# Editing a minibinder against a GntR family transcriptional regulator

A loop glutamate, flanked in sequence by two leucines, sat at the centre of this site on a GntR family transcriptional regulator, placing a negative charge amid nonpolar surface. The binder was a helical miniprotein of 68 residues. All structures and outcomes here were computed by a prediction model rather than measured, and real binding may differ.

Target: MTSNADQSTPIARRKPGVRRSGATDRVTDALREAIVSLELPPGAMLDKAVLTARFGVSRFPISEALNRLKAEGLVEVRPQSGSRVSLLRLADVHENLFLRRALEAEVVETLAGGDNAGLIAELKRNLRYQKAAVDADDRQGFHRLDIAFHGMLVSAVSYPRVHATVEHAWLALDRVRRLLGSPRRLALTFDEHVRVVDALETGDPQEVRAAMVAHLDAVTAELEAFSQDHPDVFADSQA

Starting binder: FLYIRLYRALRRAKTPEEFERGIERFVREAREEGVSDREIRRVLRKMLRASEFFGFSPEKEEILRRFI

Predicted starting complex, target first:
């Protein structure tokens, strides 16, 4: 698929911006999605010969993609033993959940009492889609809606550094969110999101903060139970 | 997270016969644990979608399809 939007470049055949994605970008994006969606589970071997065949490219774009994913913490590259999908680190998960709790609770408390009619309308629209995803057991769809829900709240305070910090935490938690995403957990998360919006409608800052904290504490509790049952996906779950 | 269990069972298989036995064992164990056939098929379809990342042979892919 060519992408293209032309720029003012005259005679020579040139394509603007769309061609800035190369083979390395395509490989990186596909591998990131496979890792985050757990198609490539924690600890899975990443064989360069298999990947060159899969993507129809030389080894260089594969090696570059793996280096980028290593920088993102999704891949471990070891000289003599090859590359693997990184295990989760429970300490990192806890730190990112702490970050979310601190910032997202402050965000919703700050929003309370302001003019939120438009935000609430968009949040309620998102909740209708969340309900449909729960009813259909559409786990991928629900996860996209979950990120969008929190994104609308965080964006509403208009602090770019806060948004960037929380977004980084959401990305670091993507695999955990999908691992925890059972039909039961999705339904509970939807109910918790409804309570956040209901509290926001009251305009009471302490009610909104409490609803967000309760939601994120429920996620933390689910993580703790899961980590006890599945220590092998965490690098730091053993001695 | 049935998927991770399936992955581990299948990565050790060196022959199509071992691969098929791994799937049979996974399905049997999942049923004994009360997992629905719908969820088992969802996990197997996810493995088939990921097969190119693992380099499964065409024979192994066809074996997977038979359980879906």
């Amino acid at each position: 698929m060519t992408s293209n939007a032309d720029q003012s470049t005259p005679i020579a055949r040139r394509k603007p911006g769309v061609r800035r994605s190369g083979a390395t970008d395509r490989v990186t994006d596909a591998l990131r999605e496979a890792i985050v969606s757990l198609e490539l589970p924690p600890g899975a071997m990443l064989d360069k010969a298999v990947l060159t065949a899969r993507f129809g490219v030389s080894r260089f774009p594969i090696s570059e993609a793996l280096n980028r994913l290593k920088a993102e913490g999704l891949v471990e590259v070891r000289p003599q033993s090859g590359s693997r999908v990184s295990l989760l680190r429970l300490a990192d998960v806890h730190e990112n959940l702490f970050l979310r709790r601190a910032l997202e609770a402050e965000v919703v408390e700050t929003l309370a009492g302001g003019d939120n009619a438009g935000l609430i309308a968009e949040l309620k629209r998102n909740l209708r889609y969340q309900k449909a995803a729960v009813d259909a057991d559409d786990r991928q769809g629900f996860h996209r809606l979950d990120i969008a829900f929190h994104g609308m709240l965080v964006s509403a305070v208009s602090y770019p550094r806060v948004h960037a910090t929380v977004e980084h935490a959401w990305l670091a938690l993507d695999r955990v969110r999908r691992l925890l995403g059972s039909p039961r957990r999705l339904a509970l998360t939807f109910d918790e999101h409804v309570r956040v919006v209901d509290a926001l409608e009251t305009g009471d800052p302490q009610e909104v903060r409490a609803a967000m904290v309760a939601h994120l504490d429920a996620v933390t509790a689910e993580l703790e139970a899961f980590s006890q049952d599945h220590p092998d996906v965490f690098a730091d779950s053993q001695a | 997270f049935l998927y991770i269990r399936l992955y581990r069972a299948l990565r050790r298989a060196k022959t199509p016969e071992e691969f098929e036995r791994g799937i049979e064992r996974f399905v049997r164990e999942a049923r004994e644990e009360g997992v629905s056939d719908r969820e088992i098929r969802r996990v197997l379809r996810k493995m088939l979608r990921a097969s190119e990342f693992f380099g499964f042979s065409p024979e192994k892919e066809e074996i997977l399809r038979r359980f879906i």

That glutamate, target Glu39, met the binder's first and third helices. Each variant was made from, and compared with, the best design so far, called the parent.

## 1. Phenylalanine 54 to arginine

Changing phenylalanine 54 to arginine made predicted binding far weaker. In the parent, this third-helix ring lay against target Leu40, whereas the variant could not be placed reliably. A charged group probably suited that nonpolar spot poorly.

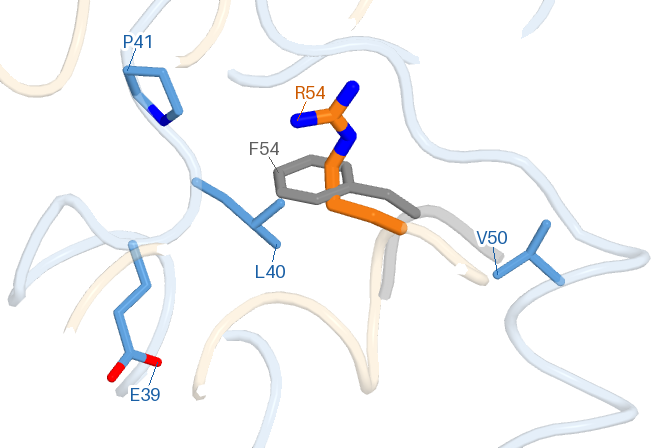
Phenylalanine 54 to arginine, with the old side chain gray, the new one orange, and target Glu39, Leu40, Pro41 and Val50 blue. Dashes in these pictures mark polar contacts in a single prediction; the text counts only contacts that most of the models share.

## 2. Edits at positions 4, 29 and 56

Isoleucine 4 to leucine, glutamate 29 to serine and phenylalanine 56 to histidine together came out ahead in the prediction, and all were kept. In the first helix, Ile4 had only grazed target Pro41, Leu179 and Val233, while Leu4 settled against Pro41 and Val233. Positions 29, in the second helix, and 56, in a loop, made no lasting target contact before or after.

Elsewhere, binder Phe1 gained contact with target Leu38, binder Arg42 with target Arg139, and binder Arg38 hydrogen-bonded to the target backbone at Ala136. Leucine's different branching may have fitted better, but no edit was tested alone.

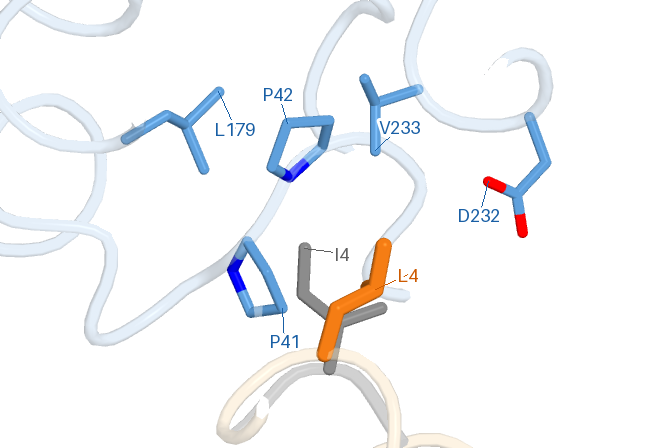
Isoleucine 4 to leucine, near target Pro41, Leu179 and Val233.

## 3. Tyrosine 7 to tryptophan

Tyrosine 7 to tryptophan left the prediction about level, so the parent stayed. This first-helix tyrosine rested on target Pro41 and Ala44 and hydrogen-bonded to the Met45 backbone. Tryptophan added target Gly43 but lost that bond, and some contacts elsewhere went too, perhaps cancelling the benefit of a broader ring.

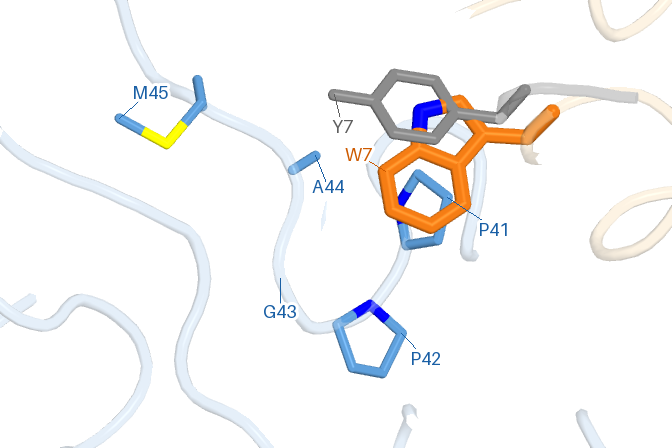
Tyrosine 7 to tryptophan, beside target Pro41, Gly43, Ala44 and Met45.

## 4. Edits at positions 11, 39 and 42

Arginine 11 to asparagine, glutamate 39 to valine and arginine 42 to tryptophan fell far behind in the prediction, with no dependable binding arrangement. The edits removed like-charge pairings with target Arg84, Asp137 and Arg139, respectively, but also the salt bridge from the binder's own Glu39 to target Arg139. Putting nonpolar third-helix residues beside that charged patch may have outweighed any relief.

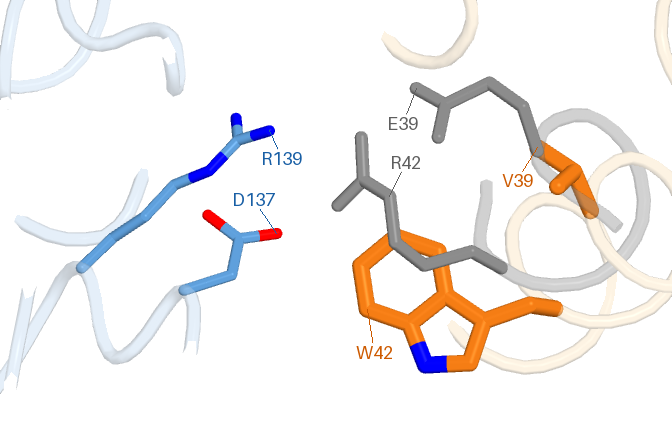
Glutamate 39 to valine and arginine 42 to tryptophan, with target Asp137 and Arg139.

## 5. Edits at positions 1, 11 and 55

With phenylalanine 1 to arginine, arginine 11 to tyrosine and glycine 55 to phenylalanine, predicted binding was much weaker and the binder's placement uncertain. The terminal Phe1 had nestled against target Leu38, Leu179 and Phe226, Arg11 had been near target Arg84, and loop residue Gly55 had brushed target Val50. Losing the Phe1 ring was a plausible cause, though crowding at position 55 could also have contributed.

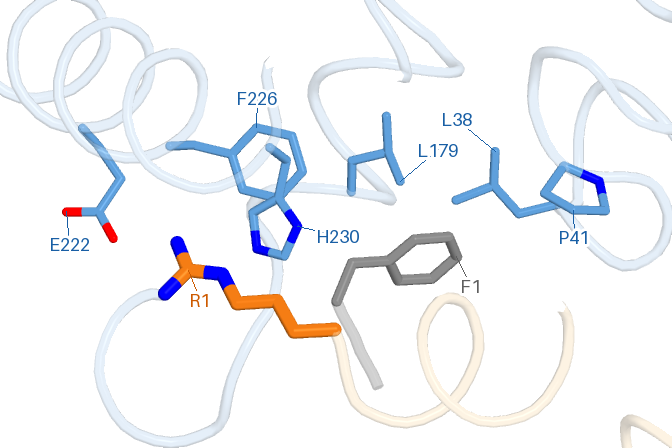
Phenylalanine 1 to arginine, among target Leu38, Leu179, Phe226 and His230.

## 6. Arginine 8 to tyrosine

Arginine 8 to tyrosine came out far behind in the prediction. This first-helix arginine had formed a salt bridge with target Asp232. Tyrosine still touched Asp232 and hydrogen-bonded to the target's Pro42 backbone, but could not pair charges. Links to target His230, Ala136 and Arg139 also disappeared, and new packing on Leu51 and Pro41 apparently did not compensate.

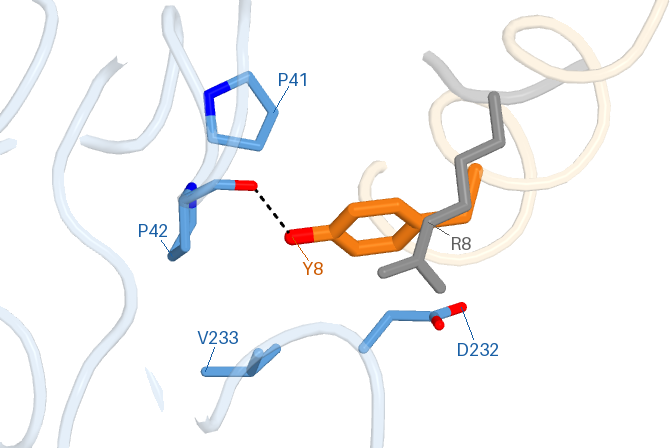
Arginine 8 to tyrosine, with target Pro41, Pro42, Asp232 and Val233.

## 7. Lysine 46 to methionine

Lysine 46 to methionine strengthened predicted binding and was carried forward. Both third-helix side chains lay against target Leu38 and Glu39, but only lysine hydrogen-bonded to the Ser37 backbone. No new contact explained the gain. Possibly an uncharged chain of similar length was easier to bury there.

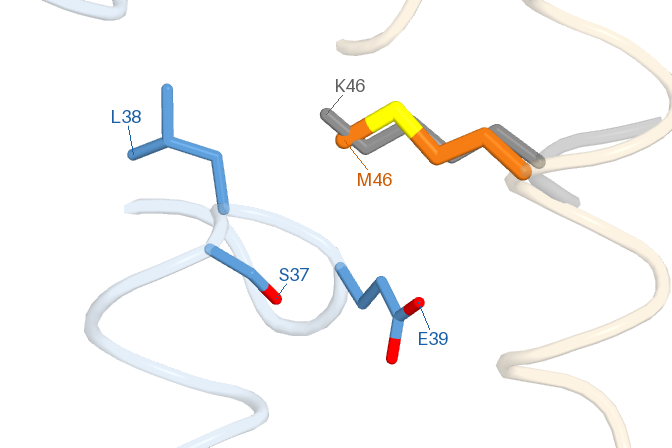
Lysine 46 to methionine, beside target Ser37, Leu38 and Glu39.

## 8. Glutamate 52 to phenylalanine

The variant with glutamate 52 to phenylalanine moved ahead in the prediction and became the parent. Glu52, in the third helix, had leaned on target Arg54 and formed a salt bridge with it. The ring instead covered both Arg54 and target Phe55, a reasonable match because aromatic faces suit arginine as well as other rings.

Target Arg54 also picked up a salt bridge from binder Glu61 and a hydrogen bond to the binder's His56 backbone, while binder Phe53 reached target Ala30.

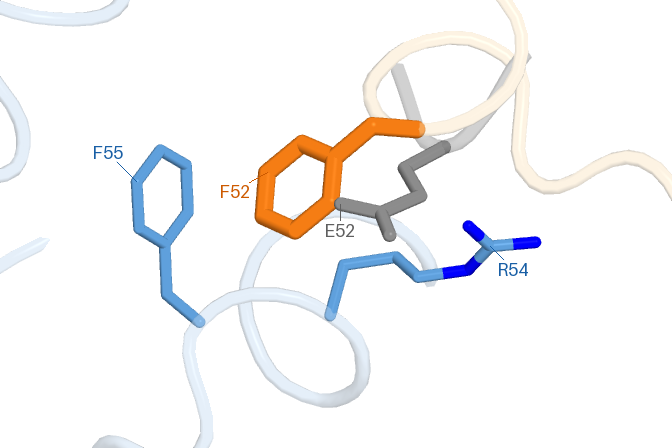
Glutamate 52 to phenylalanine, with target Arg54 and Phe55.

## 9. Arginine 8 to tyrosine, on a different parent

This time, arginine 8 to tyrosine made little difference to predicted binding and was not kept. A hydrogen bond and packing with target Asp232 replaced the salt bridge, without the wider losses of variant 6. The cost of this edit therefore seemed to depend on the surrounding design.

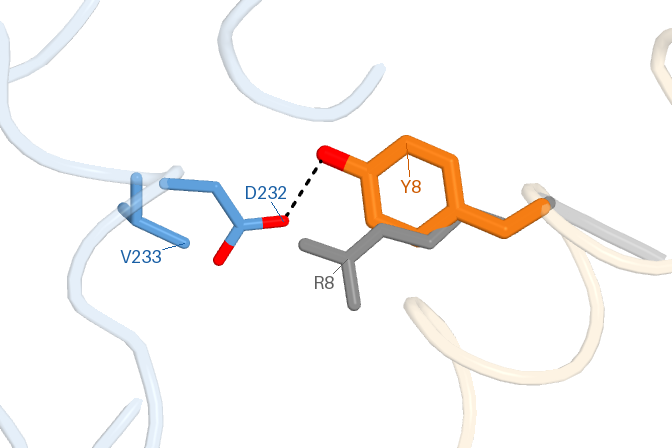
Arginine 8 to tyrosine, near target Asp232 and Val233.

## 10. Phenylalanine 54 to isoleucine

Phenylalanine 54 to isoleucine roughly tied in the prediction, and the parent was retained. Where the ring had rested on target Leu40, isoleucine only skimmed Leu40 and Val50. Binder Arg49 gained packing on target Glu39, and binder Tyr3 lost it on target Pro41. Alongside variant 1, this suggested that nonpolar character mattered more than the ring itself.

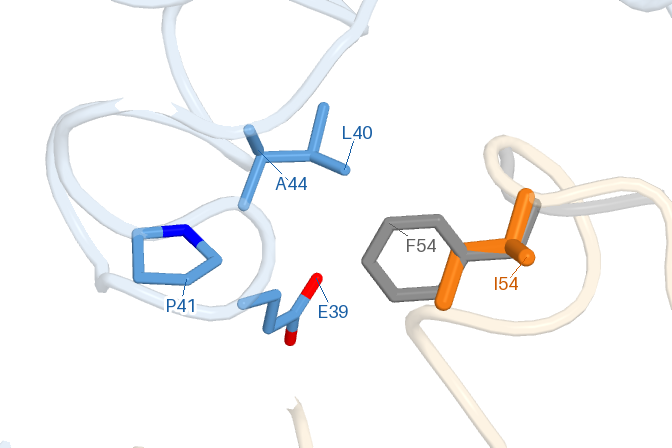
Phenylalanine 54 to isoleucine, with target Glu39, Leu40, Pro41 and Ala44.

## 11. Alanine 50 to valine

Alanine 50 to valine weakened predicted binding sharply. Both residues touched target Glu39 from the third helix, but binder Met46 lost contact with target Leu38. That modest change hardly explained so large a drop, though branched valine may have crowded a close approach or suited the helix less well.

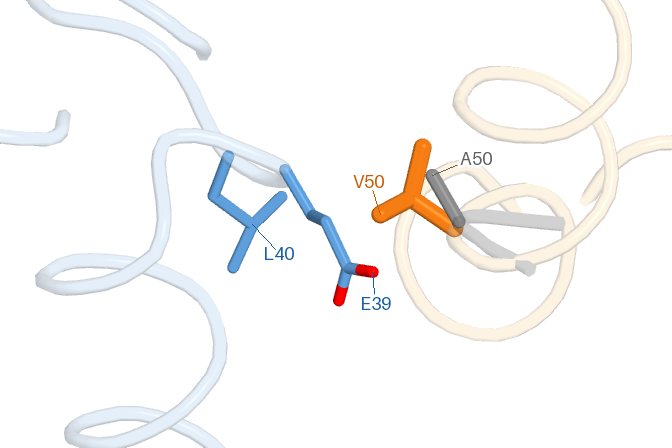
Alanine 50 to valine, beside target Glu39 and Leu40.

## 12. Serine 51 to aspartate

Serine 51 to aspartate finished behind the parent in the prediction. The third-helix serine had scarcely reached target Arg54. Aspartate bonded to it through the binder backbone but formed no salt bridge, and binder Phe1 lost target Phe226. The added charge may have gone uncompensated.

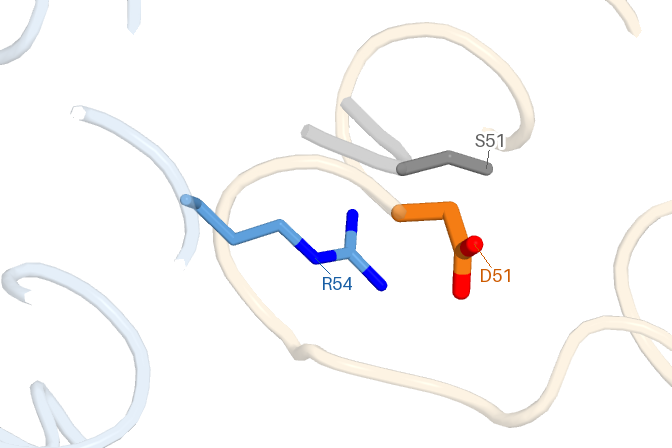
Serine 51 to aspartate, with target Arg54.

## 13. Edits at positions 1, 8 and 50

Combining phenylalanine 1 to tyrosine, arginine 8 to phenylalanine and alanine 50 to methionine gave far weaker predicted binding and shifted the binder. Tyr1 left target Leu38, Leu179 and Phe226 for His230, Val233 and a hydrogen bond to Asp232. Phe8 lost the salt bridge to target Asp232, and Met50 reached target Leu40 as well as Glu39.

The third helix gained other packing but lost its salt bridge to target Arg139. Either the new hydroxyl or the bulk at position 50 could have driven the shift.

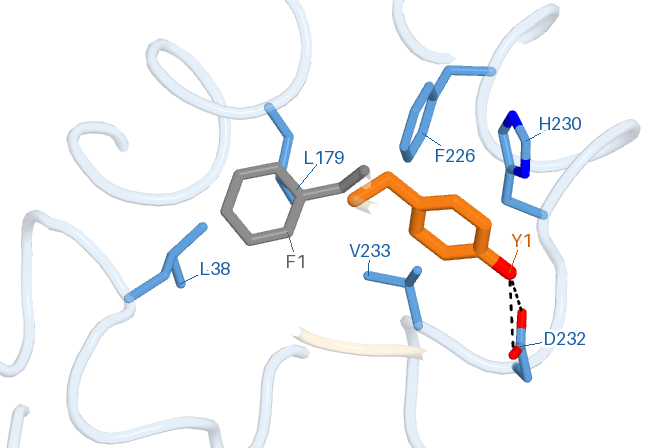
Phenylalanine 1 to tyrosine, among target Leu38, Leu179, Phe226, His230 and Asp232.

## 14. Edits at positions 8, 42 and 53

Arginine 8 to aspartate, arginine 42 to lysine and phenylalanine 53 to arginine trailed far behind in the prediction, yielding no trustworthy complex. Binder Phe53 had occupied a nonpolar patch of target Ala30, Leu31, Ala34, Leu40 and Phe55, an unlikely home for arginine. Asp8 may also have repelled target Asp232, while Lys42 preserved the charge that had faced target Arg139. Their effects could not be separated.

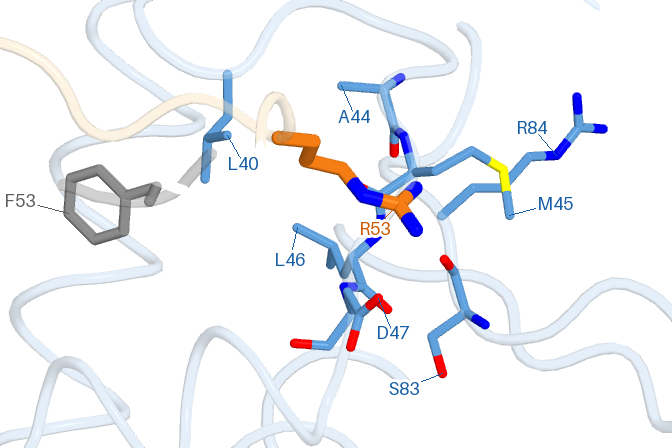
Phenylalanine 53 to arginine, overlaid on the parent's pose, with target Leu40, Ala44, Met45 and Asp47.

## 15. Glutamate 61 to asparagine

After glutamate 61 to asparagine, predicted binding was essentially unchanged, and the parent stood. This fourth-helix position lost its salt bridge with target Arg54 and made no steady replacement contact, suggesting that the bridge contributed little.

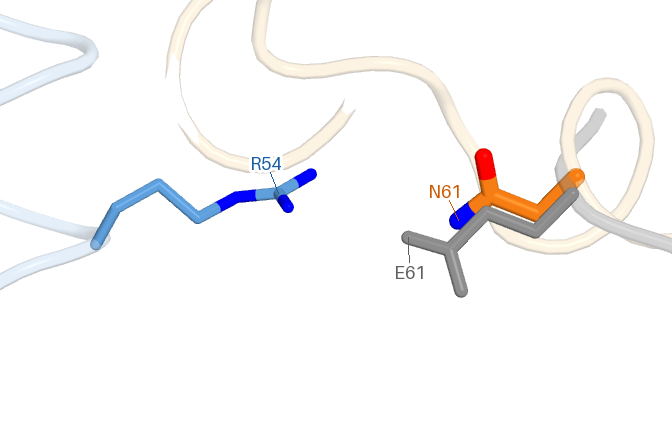
Glutamate 61 to asparagine, with target Arg54.

## What the predictions favored

The best design was variant 8, which had a confidently modelled interface and far stronger predicted binding than the start. It carried Leu4, Ser29, Met46, Phe52 and His56.

Final binder: FLYLRLYRALRRAKTPEEFERGIERFVRSAREEGVSDREIRRVLRMMLRASFFFGHSPEKEEILRRFI

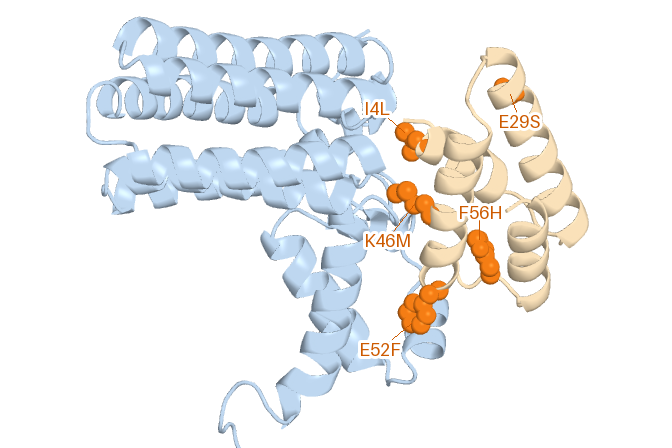
The final complex, with the target pale blue, the binder pale orange and side chains that differ from the start as orange spheres.

The predictions favored nonpolar packing around the target's Glu39 loop. Binder Phe1 and Phe53 filled separate hydrophobic patches, although both were only edited alongside other positions. Binder Tyr3, Leu4 and Tyr7 covered target Pro41, and binder Arg49 paired with target Glu39. Single edits supported methionine over lysine at 46, an aromatic ring over glutamate at 52, small alanine at 50 and a nonpolar residue at 54.

Salt bridges varied in value: binder Glu61 was dispensable, whereas Arg8 was the safer choice opposite target Asp232. The changes to avoid were arginine at 54, valine at 50 and aspartate at 51 and, less certainly, polar replacements at 1 or 53 and nonpolar ones facing target Arg139.